Target, bacterial dihydrofolate reductase: MNAIVVVDKNWCIGKDGGLLVHLSKDLKYFKEKTIGKTLIVGRKTLESFPGGKPLPGRKTIVLTRNTSYKAEGAYVCHSKQEVLEKVKDLHPADVFVAGGGAIYKQFLNDVDKGFVTKICNEYSGDTFFPNLDEDEDFALESEGETIEENGVKFKFCIYNRI

Starting design, an 89-residue minibinder: LREEARALARYLLSQADDAEEALWLARDAMYRAFAAQGVDMGGYSEGPGAGNEDEPDVELDLSNPVIRRIAELFPIVDDILYAEARAEQ

Modelled complex:
Amino acid sequence: MNAIVVVDKNWCIGKDGGLLVHLSKDLKYFKEKTIGKTLIVGRKTLESFPGGKPLPGRKTIVLTRNTSYKAEGAYVCHSKQEVLEKVKDLHPADVFVAGGGAIYKQFLNDVDKGFVTKICNEYSGDTFFPNLDEDEDFALESEGETIEENGVKFKFCIYNRI
Amino acid sequence: LREEARALARYLLSQADDAEEALWLARDAMYRAFAAQGVDMGGYSEGPGAGNEDEPDVELDLSNPVIRRIAELFPIVDDILYAEARAEQ
């Protein structure tokens, strides 16, 4: 399966409060990669989507330990095994792990391709994606040109499991 | 309330390349409106959130009329923009 993630220079993926920065080209890239596909997310990631619900045109699987959790328009799973059973008949290229940090860590061993948007800035935060530059099981496939938008420099990177 | 939501949705569509981007702009606008009231929605500064499942939920003081109006307006804006985004697919 794929992972898709935005990280800073330190592979930080989360930030409490502060400035919201709108990166139109990153949102377009996310849509282009994931439209018509299946997303695997945690509860807080789904709640951070517009309206707190699945993005249009994505099948969304929410993995949560809360057995009473309900999410209209999403499939709720309570273990990694349930998620793997739900996606077993899908092509691996059609499945995306889309956060948060606990979900990324839980599925990293099932990821064969990482779509990593690298922000050149440093943000304060306590949630991280595992550093693929330090992972012997991954190699950088491609690195896009640096894009600047709204005072933020970033690039689209693709990693493959070797 | 509905007319205000339609006006805001039309505005956000004019600022975006497509309706899905306008949905993200609506979420950002809602977060900023709450922040102006001292409410930190937390979450992601760009793209999908990275929240921890065990993080406490944000409590809204619905006795505050400004907070209540934000909480009432944006679901309607989201419904309009979501319908537009599905129509574009």
């Amino acid at each position: 399966m794929n992972a898709i993630v935005v990280v800073d220079k330190n592979w930080c993926i989360g930030k409490d409060g502060g400035l919201l920065v709108h990166l139109s080209k990153d949102l377009k890239y996310f849509k282009e990669k994931t439209i018509g596909k299946t997303l695997i997310v945690g509860r807080k990631t789904l709640e951070s989507f517009p309206g707190g619900k699945p993005l249009p045109g994505r099948k969304t699987i929410v993995l949560t330990r809360n057995t009473s959790y309900k999410a209209e328009g999403a499939y709720v799973c309570h273990s990694k095994q349930e998620v793997l059973e739900k996606v077993k008949d899908l092509h691996p290229a059609d499945v995306f792990v889309a956060g948060g940090g606990a979900i990324y860590k839980q599925f990293l061993n099932d990821v064969d391709k990482g779509f990593v948007t690298k922000i050149c800035n440093e943000y304060s935060g306590d949630t991280f994606f595992p550093n693929l530059d330090e992972d012997e099981d991954f190699a950088l496939e491609s690195e896009g040109e640096t894009i600047e938008e709204n005072g933020v420099k970033f690039k689209f990177c693709i990693y493959n499991r070797i | 309330l509905r007319e205000e939501a339609r006006a805001l949705a039309r505005y956000l569509l004019s600022q975006a390349d497509d309706a899905e981007e306008a949905l993200w702009l609506a979420r950002d606008a809602m977060y900023r409106a709450f922040a102006a009231q001292g409410v930190d929605m937390g979450g992601y500064s760009e793209g999908p959130g990275a929240g921890n499942e065990d993080e406490p939920d944000v409590e809204l003081d619905l006795s505050n009329p400004v907070i209540r109006r934000i909480a009432e307006l944006f679901p309607i804006v989201d419904d309009i923009l979501y319908a537009e985004a599905r129509a574009e697919q």

The site on the target combines hydrophobic residues, including Leu27, Phe49, Pro50, Leu55 and Pro56, with basic ones such as Lys31, Arg43, Lys44, Lys53 and Arg58. The binder meets it through its second and third helices, a short strand and the loop that follows. All structures and binding effects described here are computed, not measured.

## Variant 1

The first swaps are p.Glu20Met + p.Gly51His. Binder Glu20 lies against target Lys31 and forms a salt bridge with Arg58, while loop residue Gly51 grazes target Lys44, Thr45 and Gly100. Predicted affinity decreases sharply, and the starting design remains the current lead. His51 hydrogen-bonds to target Ser48 and Gly101, but Met20 shifts to target Pro50 and Pro56. The salt bridges to Arg58 and, from binder Asp18, to Lys31 disappear, plausibly outweighing the gains.

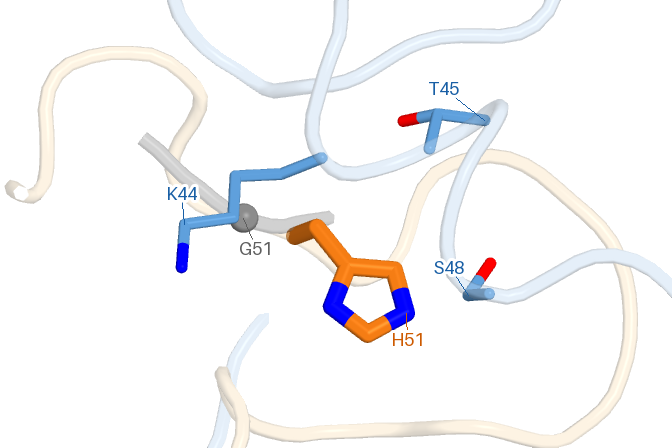
The p.Gly51His swap near target Lys44, Thr45 and Ser48, with the old side chain gray, the new one orange and target residues blue. Here and below, any dashes link polar atoms that lie close in one sampled model; the text counts only contacts that most of the models share.

## Variant 2

In the third helix, p.Ala85Leu enlarges a residue resting on target Pro56. Computed binding goes down steeply, so the swap is dropped. Leu85 still touches Pro56, but binder Leu23 no longer does, and binder Glu21 loses target His22. The larger side chain may push the binder out of position.

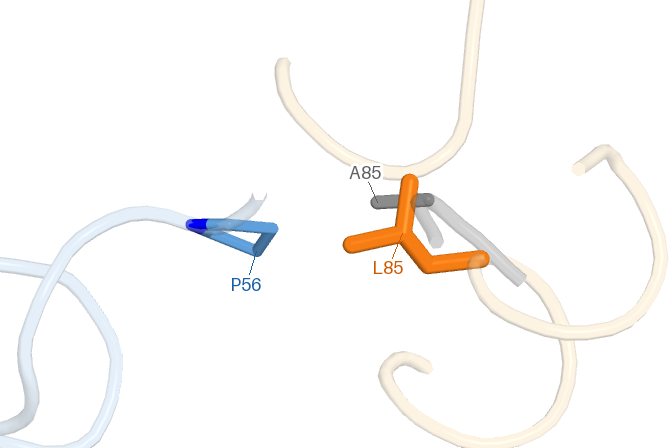
The p.Ala85Leu swap beside target Pro56.

## Variant 3

In p.Leu25Arg + p.Asp54Glu, helical Leu25 starts against target His22, and loop residue Asp54 pairs with target Arg65. Predicted affinity is essentially unchanged, and the current lead stands. Glu54 preserves the salt bridge. Arg25 only brushes target Ser24, but binder Asp28 gains a hydrogen bond to His22, perhaps compensating.

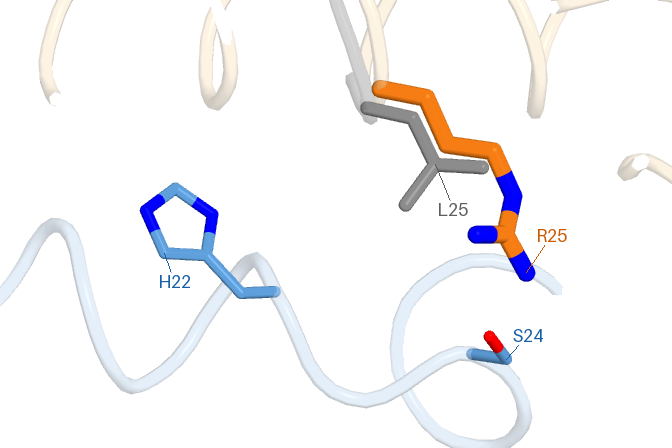
The p.Leu25Arg swap with target His22 and Ser24.

## Variant 4

Next comes p.Ser45Gly + p.Glu55Ala. Strand residue Ser45 makes a backbone hydrogen bond with target Val21, and Glu55 sits near the like-charged target Asp16. This variant is predicted to bind more tightly and becomes the current lead. Gly45 lightly touches target Ile13 to Lys15, Ala55 bonds through its backbone to target Lys44, and binder Glu46 gains a salt bridge with Lys15. Relieved repulsion or a closer strand fit could explain the gain, but neither swap is tested alone.

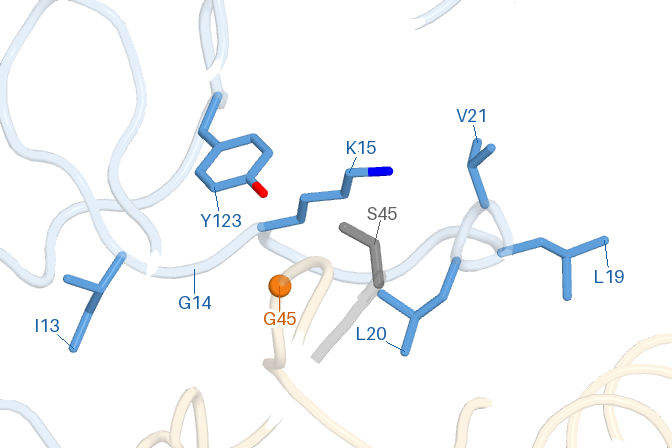
The p.Ser45Gly swap among target Ile13 to Lys15, Leu19 to Val21 and Tyr123.

## Variant 5

The pair p.Asp18Glu + p.Glu21Gly alters Asp18, a salt-bridge partner of target Lys31, and Glu21, which hydrogen-bonds to target His22 and Ser24. Computed binding holds roughly steady, and neither swap is kept. Glu18 retains the bridge, while Gly21 gives up both hydrogen bonds and binder Asp17 loses target Lys28. These polar contacts may add little over contact with water.

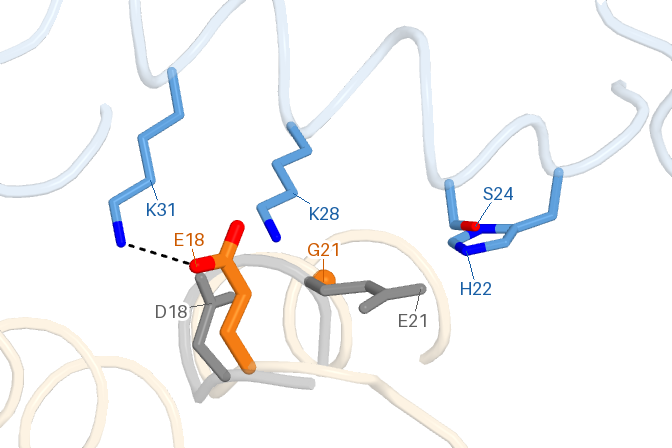
The p.Asp18Glu + p.Glu21Gly swaps with target His22, Ser24, Lys28 and Lys31.

## Variant 6

The swap p.Glu46Asp shortens a loop residue that pairs with target Lys15, hydrogen-bonds to Val21 and Tyr123, and touches Leu23. The change is computed to be about neutral and is not carried forward. Asp46 keeps hydrogen bonds to Val21 and Tyr123 but loses the salt bridge, which therefore seems dispensable.

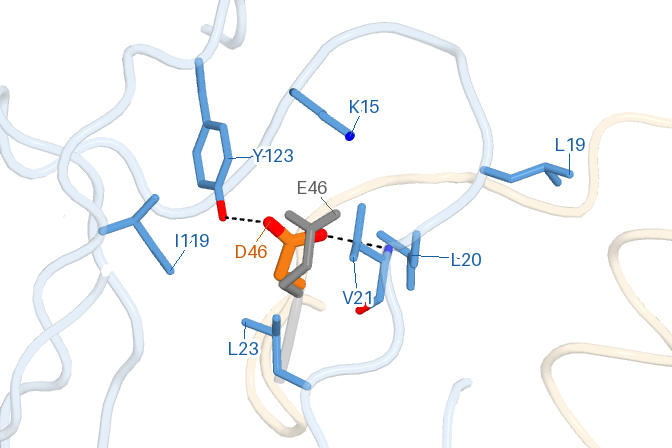
The p.Glu46Asp swap near target Lys15, Val21, Leu23 and Tyr123.

## Variant 7

With p.Glu46Ser, the same partner of target Lys15, Val21 and Tyr123 becomes small and uncharged. Predicted affinity hardly moves, leaving the current lead in place. Ser46 touches only target Leu23. Glutamate's polar bonds probably just repay the cost of stripping water from its charge.

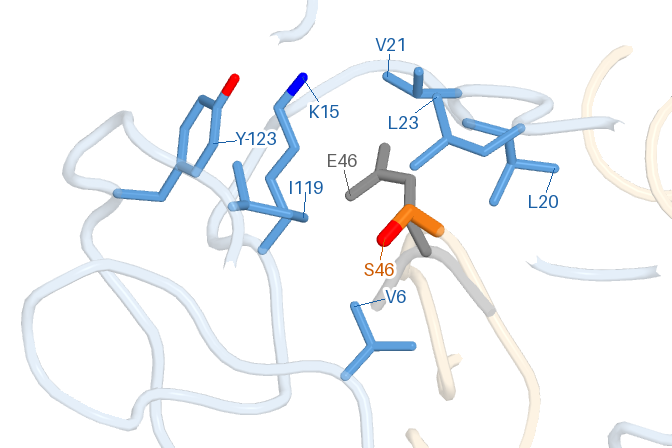
The p.Glu46Ser swap near target Val6, Lys15, Val21, Leu23 and Tyr123.

## Variant 8

In p.Asp40Glu, a loop residue that skims target Gly17 grows longer. Computed binding stays about level, and the swap is set aside. Glu40 makes only glancing contact with target Gly17 and Gly18, consistent with a peripheral position.

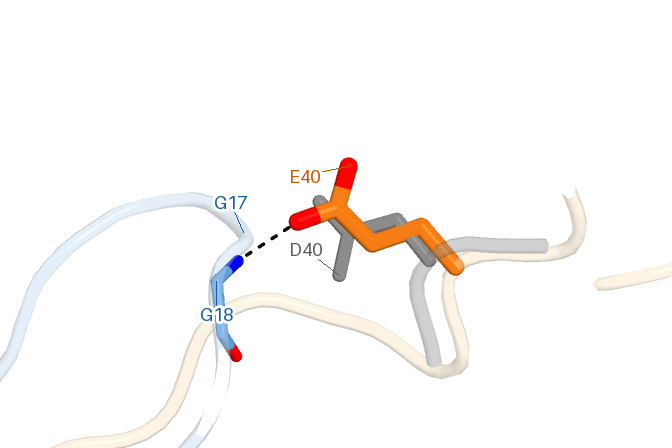
The p.Asp40Glu swap beside target Gly17 and Gly18.

## Variant 9

The swaps p.Leu23Phe + p.Gly43Val add bulk to Leu23, which rests on target Pro50 and Pro56, and to strand residue Gly43, which grazes target Lys15 and Gly17. The variant is predicted to bind far more weakly and is discarded. Phe23 keeps both prolines, Val43 presses against target Gly14 to Asp16, and binder Glu46 loses Lys15. Crowding at either position could be responsible.

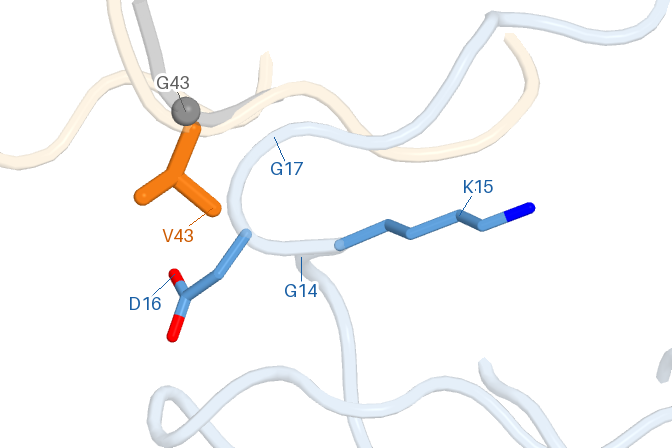
The p.Gly43Val swap against target Gly14, Lys15, Asp16 and Gly17.

## Variant 10

In p.Glu20Met + p.Leu23Ile, the second helix changes where Glu20 meets target Lys31 and Arg58 and where Leu23 spans target Pro50 and Pro56. The combination is computed to be strongly unfavorable, so the current lead stays. Met20 touches only Pro56 and Ile23 only Pro50, while binder Tyr82 and Ala85 lose contacts with target Pro54 and Pro56, respectively. The missing Arg58 salt bridge is a suspect again, though isoleucine's branched shape may also fit poorly.

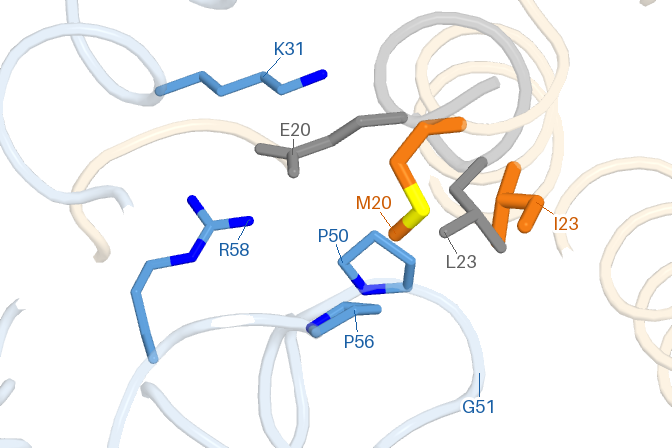
The p.Glu20Met + p.Leu23Ile swaps with target Lys31, Pro50, Gly51, Pro56 and Arg58.

## Variant 11

The swap p.Ala85Leu, at the contact with target Pro56, is now made in the current lead. Predicted affinity decreases by a wide margin, and alanine is retained. Binder Leu23 again loses Pro56, while binder Asp79 and Tyr82 lose their bonds to target Lys53 and Pro54. The repeated result suggests that there is little spare room here.

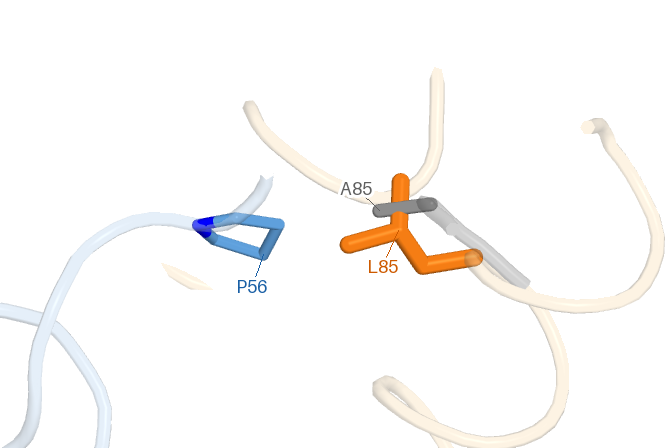
The p.Ala85Leu swap next to target Pro56.

## Variant 12

With p.Glu46Leu, a hydrophobic side chain replaces the acid that bonds to target Lys15, Val21 and Tyr123. Computed binding goes up, making this the current lead. Leu46 nestles among target Val6, Val7, Asp8, Ile13, Val21, Ile119 and Tyr123, and forms a backbone hydrogen bond with Ile13. It likely fills a mostly nonpolar pocket that serine is too small to fill and that the acids enter only at a cost.

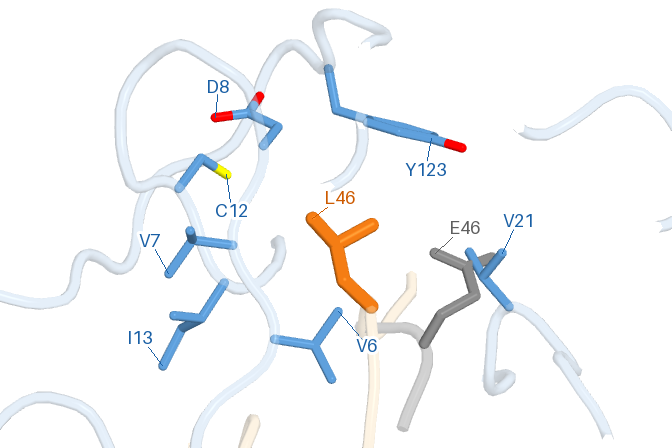
The p.Glu46Leu swap among target Val6, Val7, Asp8, Cys12, Ile13, Val21 and Tyr123.

## Variant 13

The pair p.Glu20Arg + p.Asp57Tyr replaces Glu20, which pairs with target Arg58, and Asp57, which pairs with target Arg43 and Lys44 and lies near Glu47. Predicted affinity decreases greatly, and both swaps are dropped. The binder cannot be placed reliably, so its new contacts are unknown. Removing two acids and adding a positive charge near Arg58 plausibly spoils the match to the basic surface.

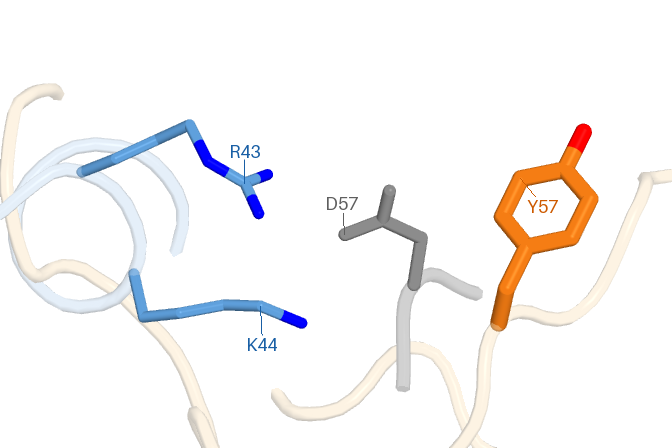
The p.Asp57Tyr swap near target Arg43 and Lys44, with the variant laid onto the earlier design's pose.

## Variant 14

In p.Gly51Val + p.Asp78Phe, binder Gly51 starts with a backbone hydrogen bond to target Thr45, and Asp78 bonds to the backbone of target Gly51. Computed binding is much the same, and the current lead is kept. Val51 touches target Lys44 and Thr45 and bonds to the Gly101 backbone, while Phe78 covers target Pro50 and Gly51. New packing may offset contacts lost near target Gly18 to Leu20. Glycine thus appears nonessential at binder position 51.

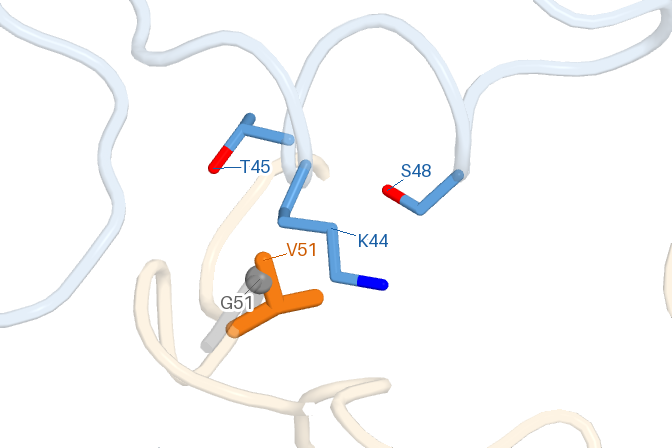
The p.Gly51Val swap with target Lys44, Thr45 and Ser48.

## Variant 15

The swap p.Arg27Gln changes a helical residue that touches target Pro50 and hydrogen-bonds to the backbones of target Gly18 and Ser48. It is computed to be unfavorable and is not adopted. Gln27 bonds to Ser48 and Phe49 but not Gly18, and binder Trp24, Asp28 and Tyr31 lose contacts with target Leu19 or Leu20. Arginine's longer reach probably helps it bridge the two sides of the site.

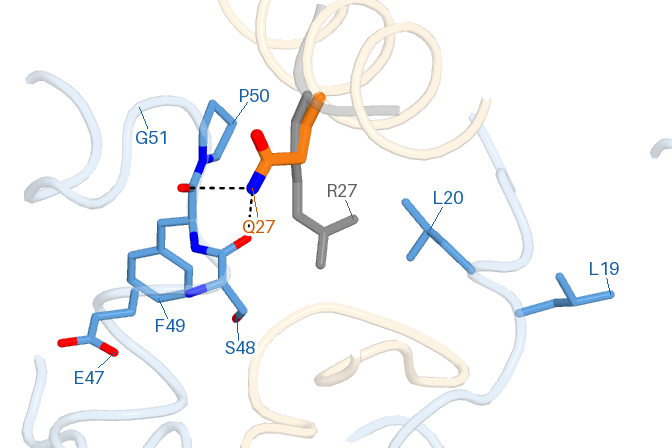
The p.Arg27Gln swap between target Leu19, Leu20 and Glu47 to Gly51.

## Final design

The best design is variant 12, carrying p.Ser45Gly + p.Glu46Leu + p.Glu55Ala. It is predicted to bind far more tightly than the starting design, with a confidently modelled interface.

Final sequence: LREEARALARYLLSQADDAEEALWLARDAMYRAFAAQGVDMGGYGLGPGAGNEDAPDVELDLSNPVIRRIAELFPIVDDILYAEARAEQ

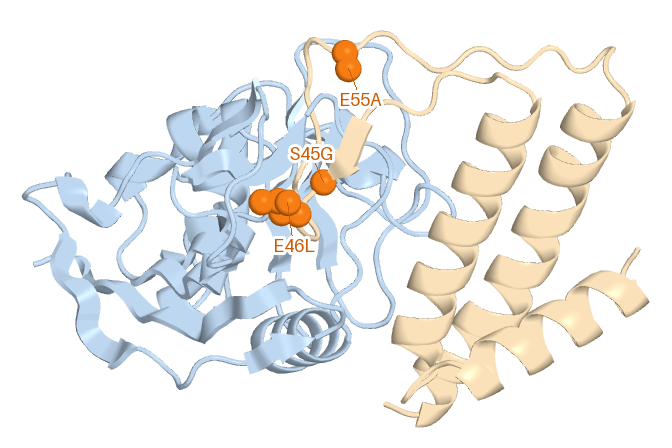
The final complex, with the target pale blue, the binder pale orange and side chains that differ from the start as orange spheres.

## What the target wants

The predictions favor leucine at binder position 46, in the pocket lined by target Val6, Ile13, Val21 and Ile119. Just before it, binder Gly43, Tyr44 and Gly45 form backbone bonds along target Lys15 to Val21, where small residues at 43 and 45 appear suitable. Binder Leu23, Trp24 and Tyr82 supply hydrophobic packing around target Pro50, Leu55 and Pro56, although the two aromatics are never varied. Single swaps support a long hydrogen-bond donor, arginine, at binder position 27 and a small residue, alanine, at 85.

Paired swaps suggest, less firmly, keeping binder Glu20 and Asp57 opposite the target's basic residues and leaving position 55 uncharged near target Asp16. The predictions argue against bulk at binder position 85 and shortening Arg27, and more tentatively against enlarging Gly43, reshaping Leu23 or removing those two acids.